Changing a nanobody against an actinomycete carrier domain

The target was a carrier domain-containing protein from Actinomycetes.

Target sequence: MTTNDVLRALTPLISAHARHLPATASSALTADTRLEQDLRMDSMAIVHVLEDIEDTFGFAIPDERLAGVYTVGDLVDIVRSTSEAPERVA

Starting nanobody, numbered sequentially like the target: QVQLVESGGGLVRTGGSLRLSCAASGSIISNKPRKWYRQAPGLQREWIATILIDGLTLYASSVEGRFTGSRENEETVYLYLNNLEPEDTAVYYCEVWVARLRLSYWGQGTQVTVSS

Structure prediction before any mutation:
């Protein structure tokens, strides 16, 4: 799967919780877009996006991935790495 | 009540095609993303595709371009396996993660065997 495929799937989830969103459309979000600084998302908004990601992509996000979530690109990386990880013991 | 059932596996020659089905019964799993995995003998289970609720499908690099996922409705998805090779021989499983319950539901699997 490509970064652009993931970004398209993420855009409506992120948009639903952003306090500031560019008026011009979903193509305004890029991997470099900062969740707090550019989209004015607080910690609760970010948690809600992570929960929506789990529901949308059908996986549990490992706890060690939660600490490094600052940009849209970090969310893309979570989706790609969690989807492609081999099933571990469980 | 809550059940995932795969079907459509079989024996096929190299270069052949199969269509796998995954049927979900029970509302707790039917309107959820549907994931496909496979497990070859002696190997770990490998994620191969995720079919989102809106029909967008994400693929592992090992199958991209050869496999196609589609959603017929909330209960039923398909995985079209094309240009099959012997290394595609595996049991194919579907799975649903239910975030509210923190629980995965798995089917029993369907065997795909690709002969030379």
């Amino acid at each position: 799967m490509t970064t652009n495929d993931v970004l398209r799937a993420l855009t409506p989830l992120i948009s639903a919780h952003a306090r500031h969103l560019p008026a011009t459309a979903s193509s305004a979000l890029t991997a470099d877009t900062r969740l707090e600084q550019d989209l004015r998302m607080d910690s609760m908004a970010i948690v809600h996006v992570l929960e929506d990601i789990e529901d949308t992509f059908g996986f549990a996000i490992p706890d060690e991935r939660l600490a490094g979530v600052y940009t849209v690109g970090d969310l893309v990386d979570i989706v790609r790495s969690t989807s492609e990880a081999p099933e571990r013991v469980a | 009540q809550v059940q995932l059932v795969e079907s459509g596996g079989g024996l096929v020659r190299t270069g052949g095609s199969l269509r796998l089905s995954c049927a979900a019964s029970g509302s707790i799993i039917s309107n959820k993303p549907r994931k496909w995995y496979r497990q070859a003998p002696g190997l770990q289970r490998e994620w191969i595709a995720t079919i989102l609720i809106d029909g967008l499908t994400l693929y592992a690099s090992s199958v991209e371009g050869r496999f196609t996922g589609s959603r017929e409705n909330e209960e039923t998805v398909y995985l079209y396996l094309n240009n099959l090779e012997p290394e595609d021989t595996a049991v194919y499983y579907c799975e649903v993660w239910v975030a509210r319950l923190r629980l995965s539901y798995w089917g029993q699997g369907t065997q795909v065997t690709v002969s030379s």

All structures and binding outcomes here came from prediction, and none was measured.

The first mutant was W97F, in the binder's CDR3. W97 lay against the target's G58, F59 and A60 loop and hydrogen-bonded to the backbone of F59. Put simply, W97F was predicted to make the binder stick far more tightly, and it became the parent sequence. Phenylalanine kept all three neighbors but gave up the hydrogen bond. The contacts alone did not explain the gain, though the smaller ring may have fitted the loop better.

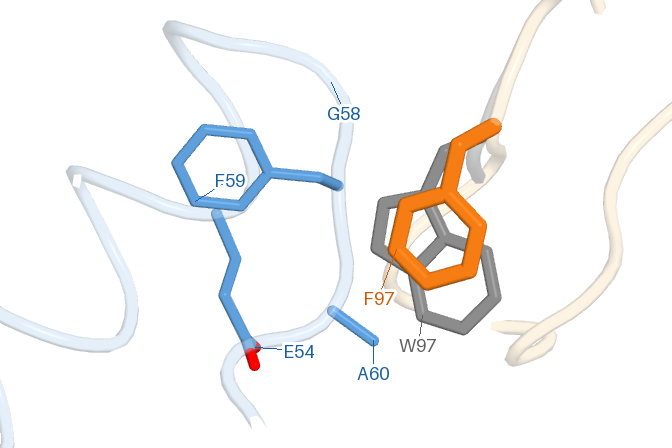
W97F beside target E54, G58, F59 and A60, with the old side chain gray, the new one orange and target residues blue. Throughout, dashed lines are the polar contacts of just the one model drawn; the text goes by what most predictions agree on, which may be fewer bonds.

F97L replaced that ring, which touched target G58, F59 and A60, with a branched aliphatic side chain. The modelled interaction lost strength against the parent sequence, so F97 stayed. Leucine reached G58 and F59 but not A60, suggesting that it covered too little of the loop.

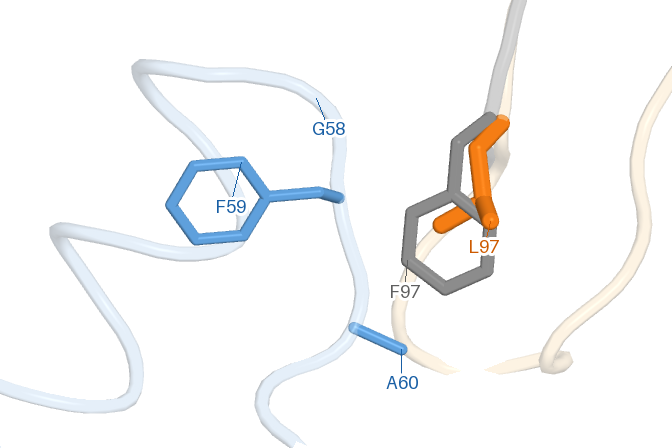
F97L with target G58, F59 and A60.

Next came P33E/L58P/A99S. The binder's P33, in CDR1, rested on target T56, F57 and G58. Its L58, in CDR2, touched target M1 and F57, and its A99, in CDR3, grazed target E54 and D55. This mutant was dropped, with far weaker predicted binding. It had no reliable placement on the target. A glutamate near an acidic stretch or a proline in a strand could each have done harm, but their effects could not be separated.

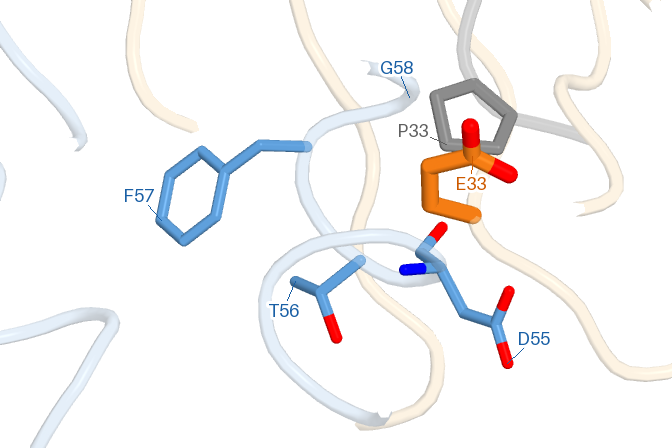
P33E with target D55, T56, F57 and G58.

P33T/T50E/R102K changed the same binder proline, along with T50 in CDR2, which brushed target F57, and R102 in CDR3, which formed a salt bridge with target E54. In predicted binding, the advantage went to the parent sequence by a wide margin. The mutant's position on the target was uncertain. Lysine preserved the positive charge, so a charge beside the target's F57 ring or the loss of proline seemed likelier causes, though neither was tested alone.

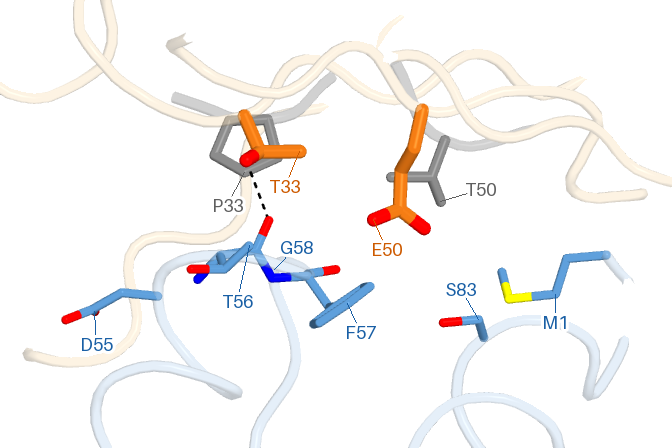
P33T and T50E with target M1, D55, T56, F57, G58 and S83.

L56F altered a binder CDR2 leucine that made only glancing contact with target A9. Applied to the parent sequence, it favored binding in the prediction and was carried forward. The new ring lay against D5 and R8 in the target's first helix. A broad, flat side chain can rest along the carbon portions of charged residues, which probably added contact where leucine had offered little.

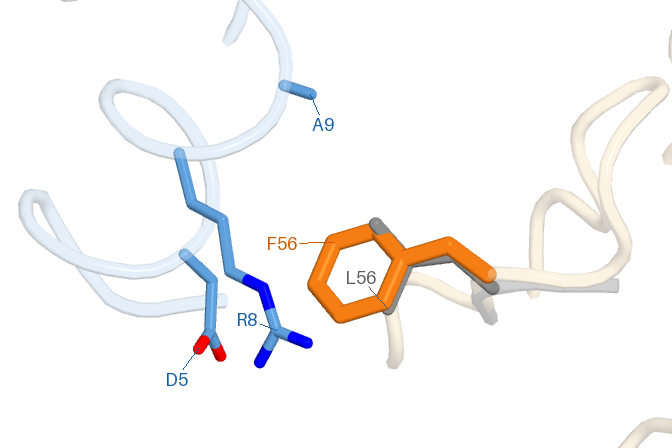
L56F with target D5, R8 and A9.

F56N/R102Y/L103G changed the binder's ring against target D5 and R8, its salt bridge to target E54, and a CDR3 leucine with no consistent target contact. The prediction was that these changes would render the binder far less potent at binding, and they were discarded. None of the three new residues held a lasting contact. Losing both the ring and the charge pair was a plausible cause, with the share of each unknown.

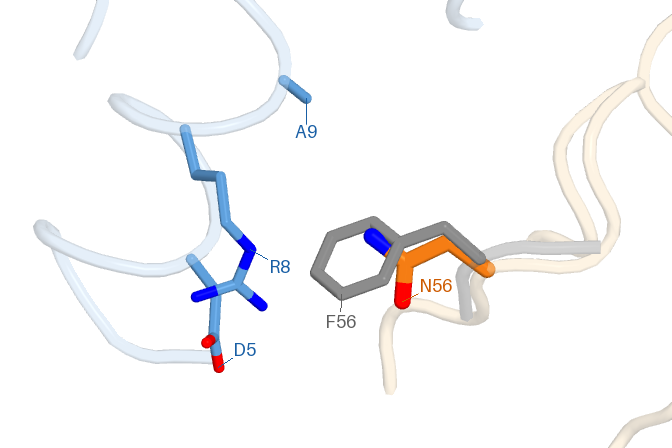
F56N with target D5, R8 and A9.

R102Q changed only the binder arginine that paired with target E54. In short, it made the modelled binder stick less tightly, and R102 was retained. Glutamine merely skimmed target A60. Being polar but uncharged, it could not form a salt bridge, which suggested that the charge pair contributed to binding.

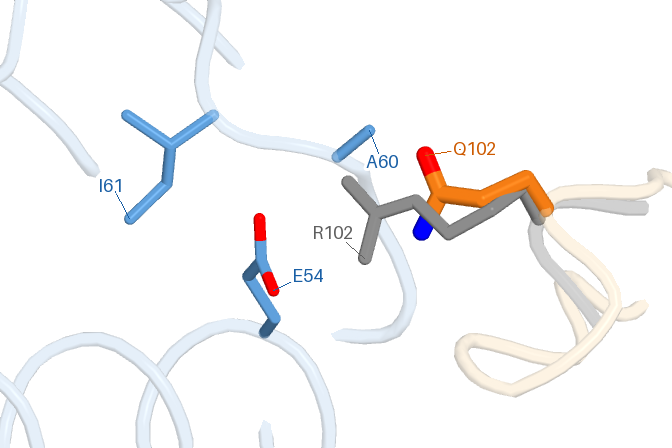
R102Q with target E54, A60 and I61.

In L52I/A99S/Y105P, the binder's CDR2 residue L52 had been seated on target T56 and F57. Its A99 was at the fringe of target E54 and D55, and its Y105, in CDR3, had no regular partner. The computed interaction lost much of the parent sequence's strength, so the mutant was set aside.

Isoleucine kept target T56 but lost F57, while binder S99 and P105 made no stable contact. Binder P33, T50 and R100 gained packing on target D55, F57 and A60, respectively, but the R102 salt bridge disappeared. The interface seemed to have shifted, perhaps through the different branching of isoleucine or a CDR3 reshaped by proline. New contacts evidently did not guarantee a better design.

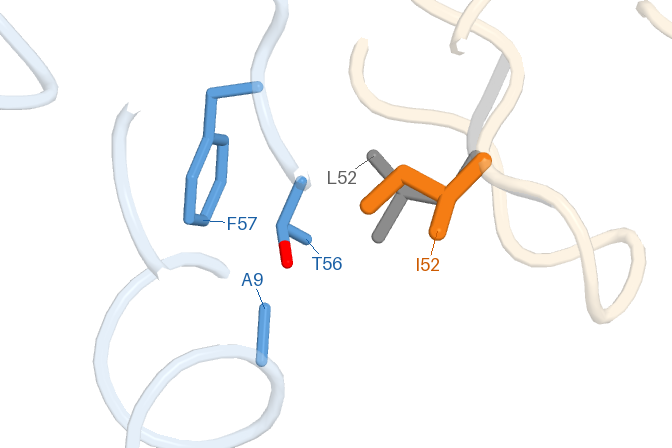
L52I with target A9, T56 and F57.

L58K put a positive charge in place of binder L58, which in this parent sequence touched target D5 and F57. This mutant was dropped, as it was expected to bind far worse. No dependable binding arrangement emerged. Although the acidic D5 was close, the site probably needed a nonpolar side chain against target F57 more than it needed a charge pair.

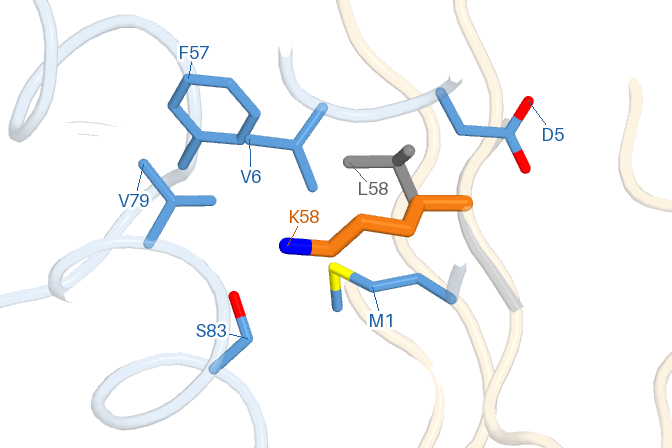
L58K, laid onto the parent's pose, with target M1, D5, V6, F57, V79 and S83.

F97R returned to the binder ring covering target G58, F59 and A60. The predicted advantage lay heavily with the parent sequence, which was kept. Arginine touched G58 and F59 but missed A60. Binder P33 also lost target G58, and binder R102 lost its bridge to E54. A flexible, charged side chain apparently suited this uncharged stretch poorly and unsettled neighboring contacts.

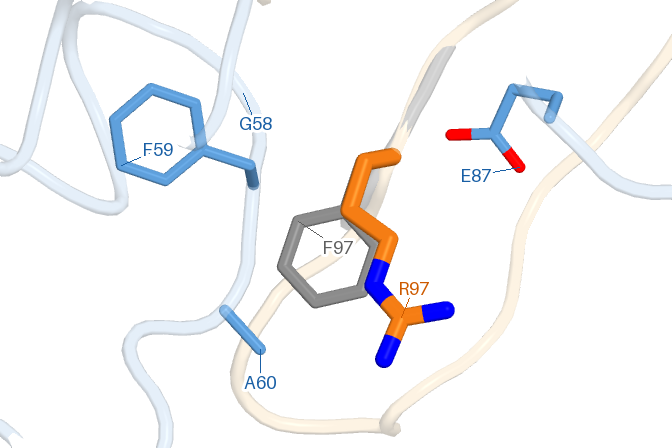
F97R with target G58, F59, A60 and E87.

P33I/L58V/S104G changed binder P33, on target T56, F57 and G58, and binder L58, on target D5 and F57. The binder's S104, in CDR3, had no persistent contact. Together the changes strongly disfavored predicted binding and were not kept. The mutant could not be placed with confidence. Both contact residues were still nonpolar, so shape may have mattered as well, although the glycine could also have loosened CDR3.

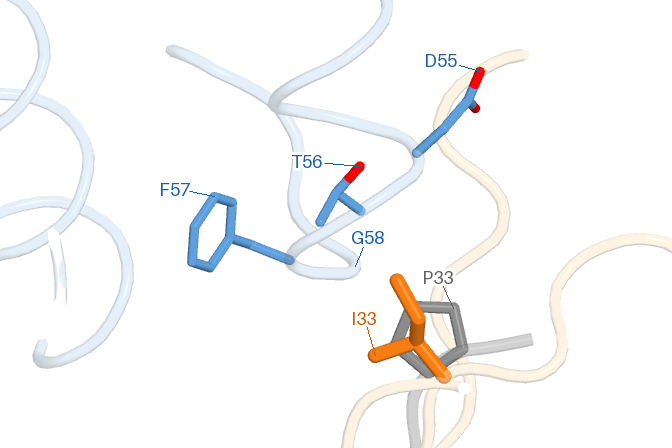
P33I, laid onto the parent's pose, with target D55, T56, F57 and G58.

F56N was then tried alone, removing the binder ring beside target D5 and R8. It was predicted to leave the binder far less potent at binding, and F56 remained. The modelled complex had no well-defined arrangement. This change might therefore have sufficed to undo the earlier triple mutant that contained it. With phenylalanine ahead of leucine and asparagine far behind phenylalanine, the position appeared to favor a large nonpolar surface.

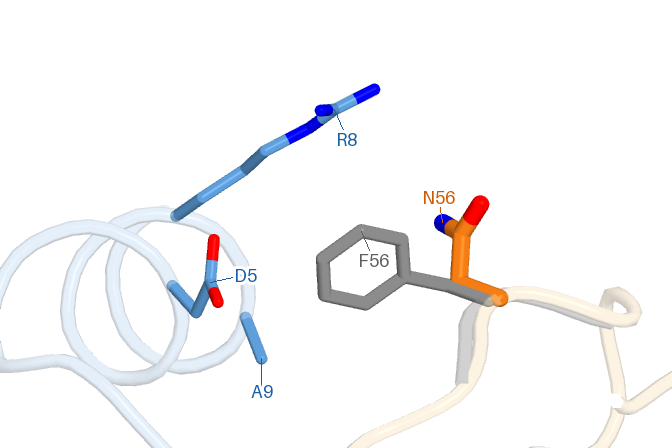
F56N, laid onto the parent's pose, with target D5, R8 and A9.

R34M/I53V/L58F combined changes in the binder's CDR1 and CDR2. R34 and I53 had no sustained contact with the target, while L58 touched target D5 and F57. Put simply, the trio was predicted to make the binder stick more tightly, and it became the parent sequence.

Binder M34 and V53 also stayed clear of the target, whereas binder F58 met target M1, D5, V6, A9 and F57. The ring spanned a largely nonpolar patch between the target's first helix and F57. That offered a plausible reason for the gain, but no mutant isolated it, and the other two changes might have helped by shaping the loops.

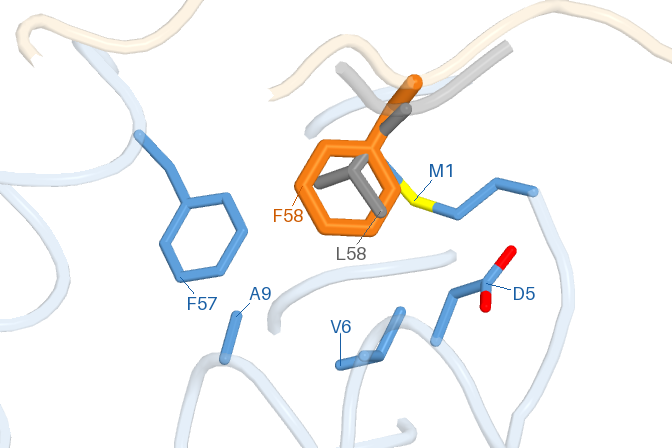
L58F with target M1, D5, V6, A9 and F57.

F58W enlarged the binder ring that lay among target M1, D5, V6, A9 and F57. The predicted interaction weakened relative to the parent sequence, and phenylalanine was retained. Tryptophan kept target M1 and F57 and reached S83, but lost D5, V6 and A9. Binder F56 and A99 picked up target M1 and D55, respectively, while binder P33 lost target T56 and the binder's framework W47 lost target M1 and S83. The double ring was probably too bulky to sit in the same way.

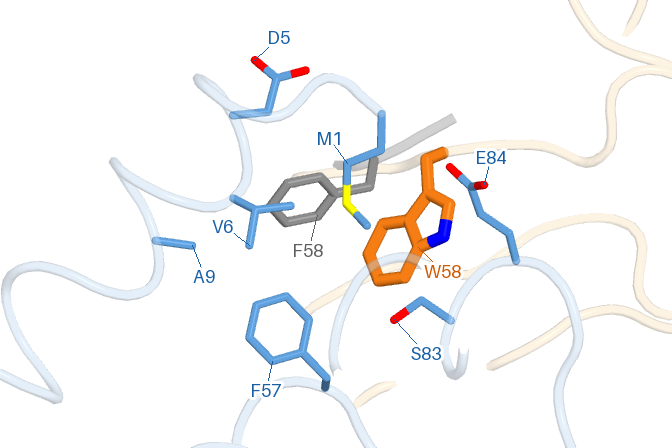
F58W with target M1, D5, V6, A9, F57, S83 and E84.

F58Q/Y59K/F97K replaced three binder aromatics. F58 occupied the patch beside the target's first helix, Y59 in CDR2 made a backbone-to-backbone hydrogen bond with target M1, and F97 covered target G58, F59 and A60. The mutant was dropped for much poorer predicted binding. It found no convincing position on the target. A backbone bond can survive a side-chain swap, so the polar replacements at binder positions 58 and 97 were the likelier causes, in line with L58K and F97R.

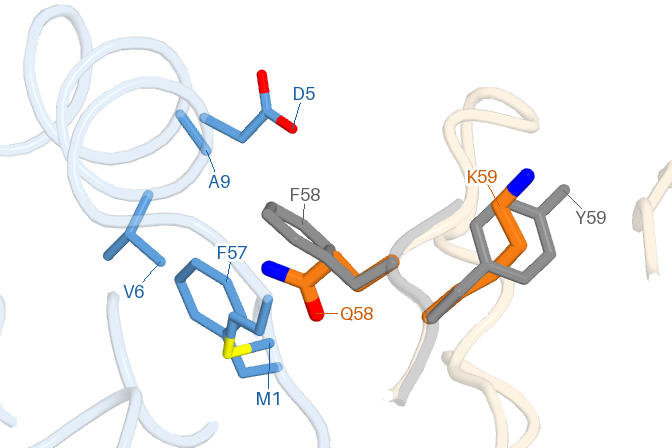
F58Q and Y59K, laid onto the parent's pose, with target M1, D5, V6, A9 and F57.

L52F introduced a ring where binder L52 nestled against target T56 and F57. In the computed comparison, the parent sequence had a large advantage and was kept. The mutant's placement was unreliable, leaving no contacts to interpret. There may simply have been too little room for phenylalanine.

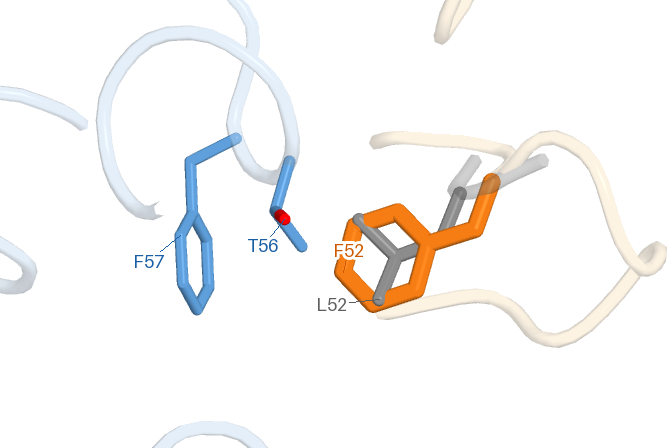
L52F with target T56 and F57.

F97W restored the original residue where binder F97 lay across target G58, F59 and A60. Applied to the parent sequence, it disfavored predicted binding, so F97 stayed. Tryptophan touched the same three residues and regained the hydrogen bond to the target's F59 backbone. Phenylalanine had now led in two sequence backgrounds, suggesting that fit mattered more than this bond, although the contacts did not show why.

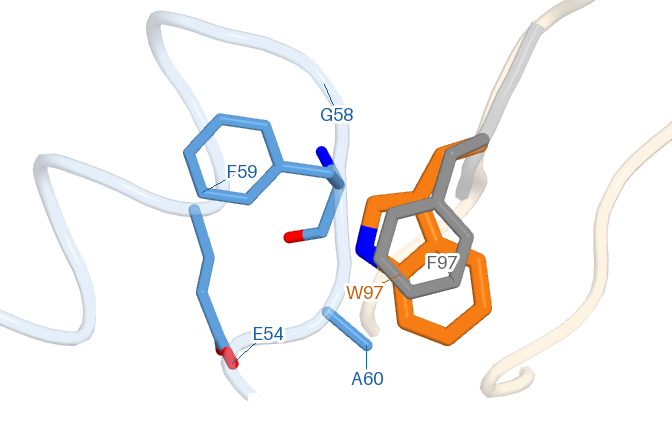
F97W with target E54, G58, F59 and A60.

The best design overall was R34M/I53V/L56F/L58F/W97F. It was predicted to bind far better than the starting nanobody, with a confidently modelled interface.

Final sequence: QVQLVESGGGLVRTGGSLRLSCAASGSIISNKPMKWYRQAPGLQREWIATILVDGFTFYASSVEGRFTGSRENEETVYLYLNNLEPEDTAVYYCEVFVARLRLSYWGQGTQVTVSS

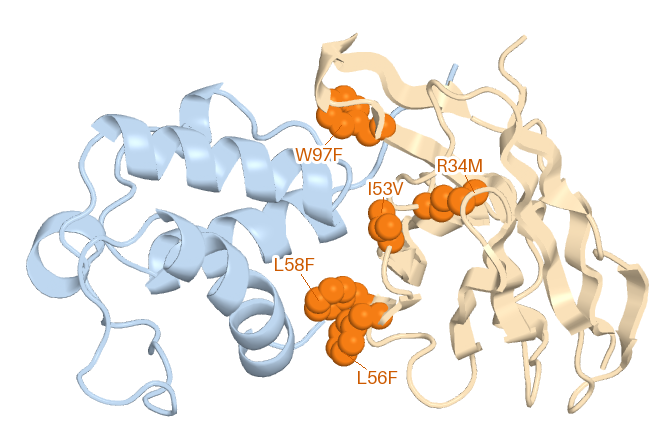
The final complex, with the target pale blue, the binder pale orange and side chains that differ from the start as orange spheres.

Against this target, the predictions favored phenylalanine at three binder positions: 97 over target G58, F59 and A60, 56 beside target D5, and 58 between the target's first helix and F57. They also favored binder L52 on target T56 and F57, and a positive side chain at binder position 102 to pair with target E54, with only arginine supported. Binder P33 seemed best left alone, though it was only ever changed alongside other residues.

Other modelled contacts were never tested individually. Binder K35 and Y59 hydrogen-bonded to the backbone of target G58 and M1, respectively. In the binder's framework, W47 lay on target M1, S83 and E84, and Y37 and W106 lay on target E87.

The predictions argued against polar or charged replacements at binder positions 56, 58 and 97, and against leucine at 97. They also disfavored excess bulk, whether tryptophan at 58 or 97 or phenylalanine at 52. Overall, they favored closely fitting nonpolar side chains supported by one salt bridge.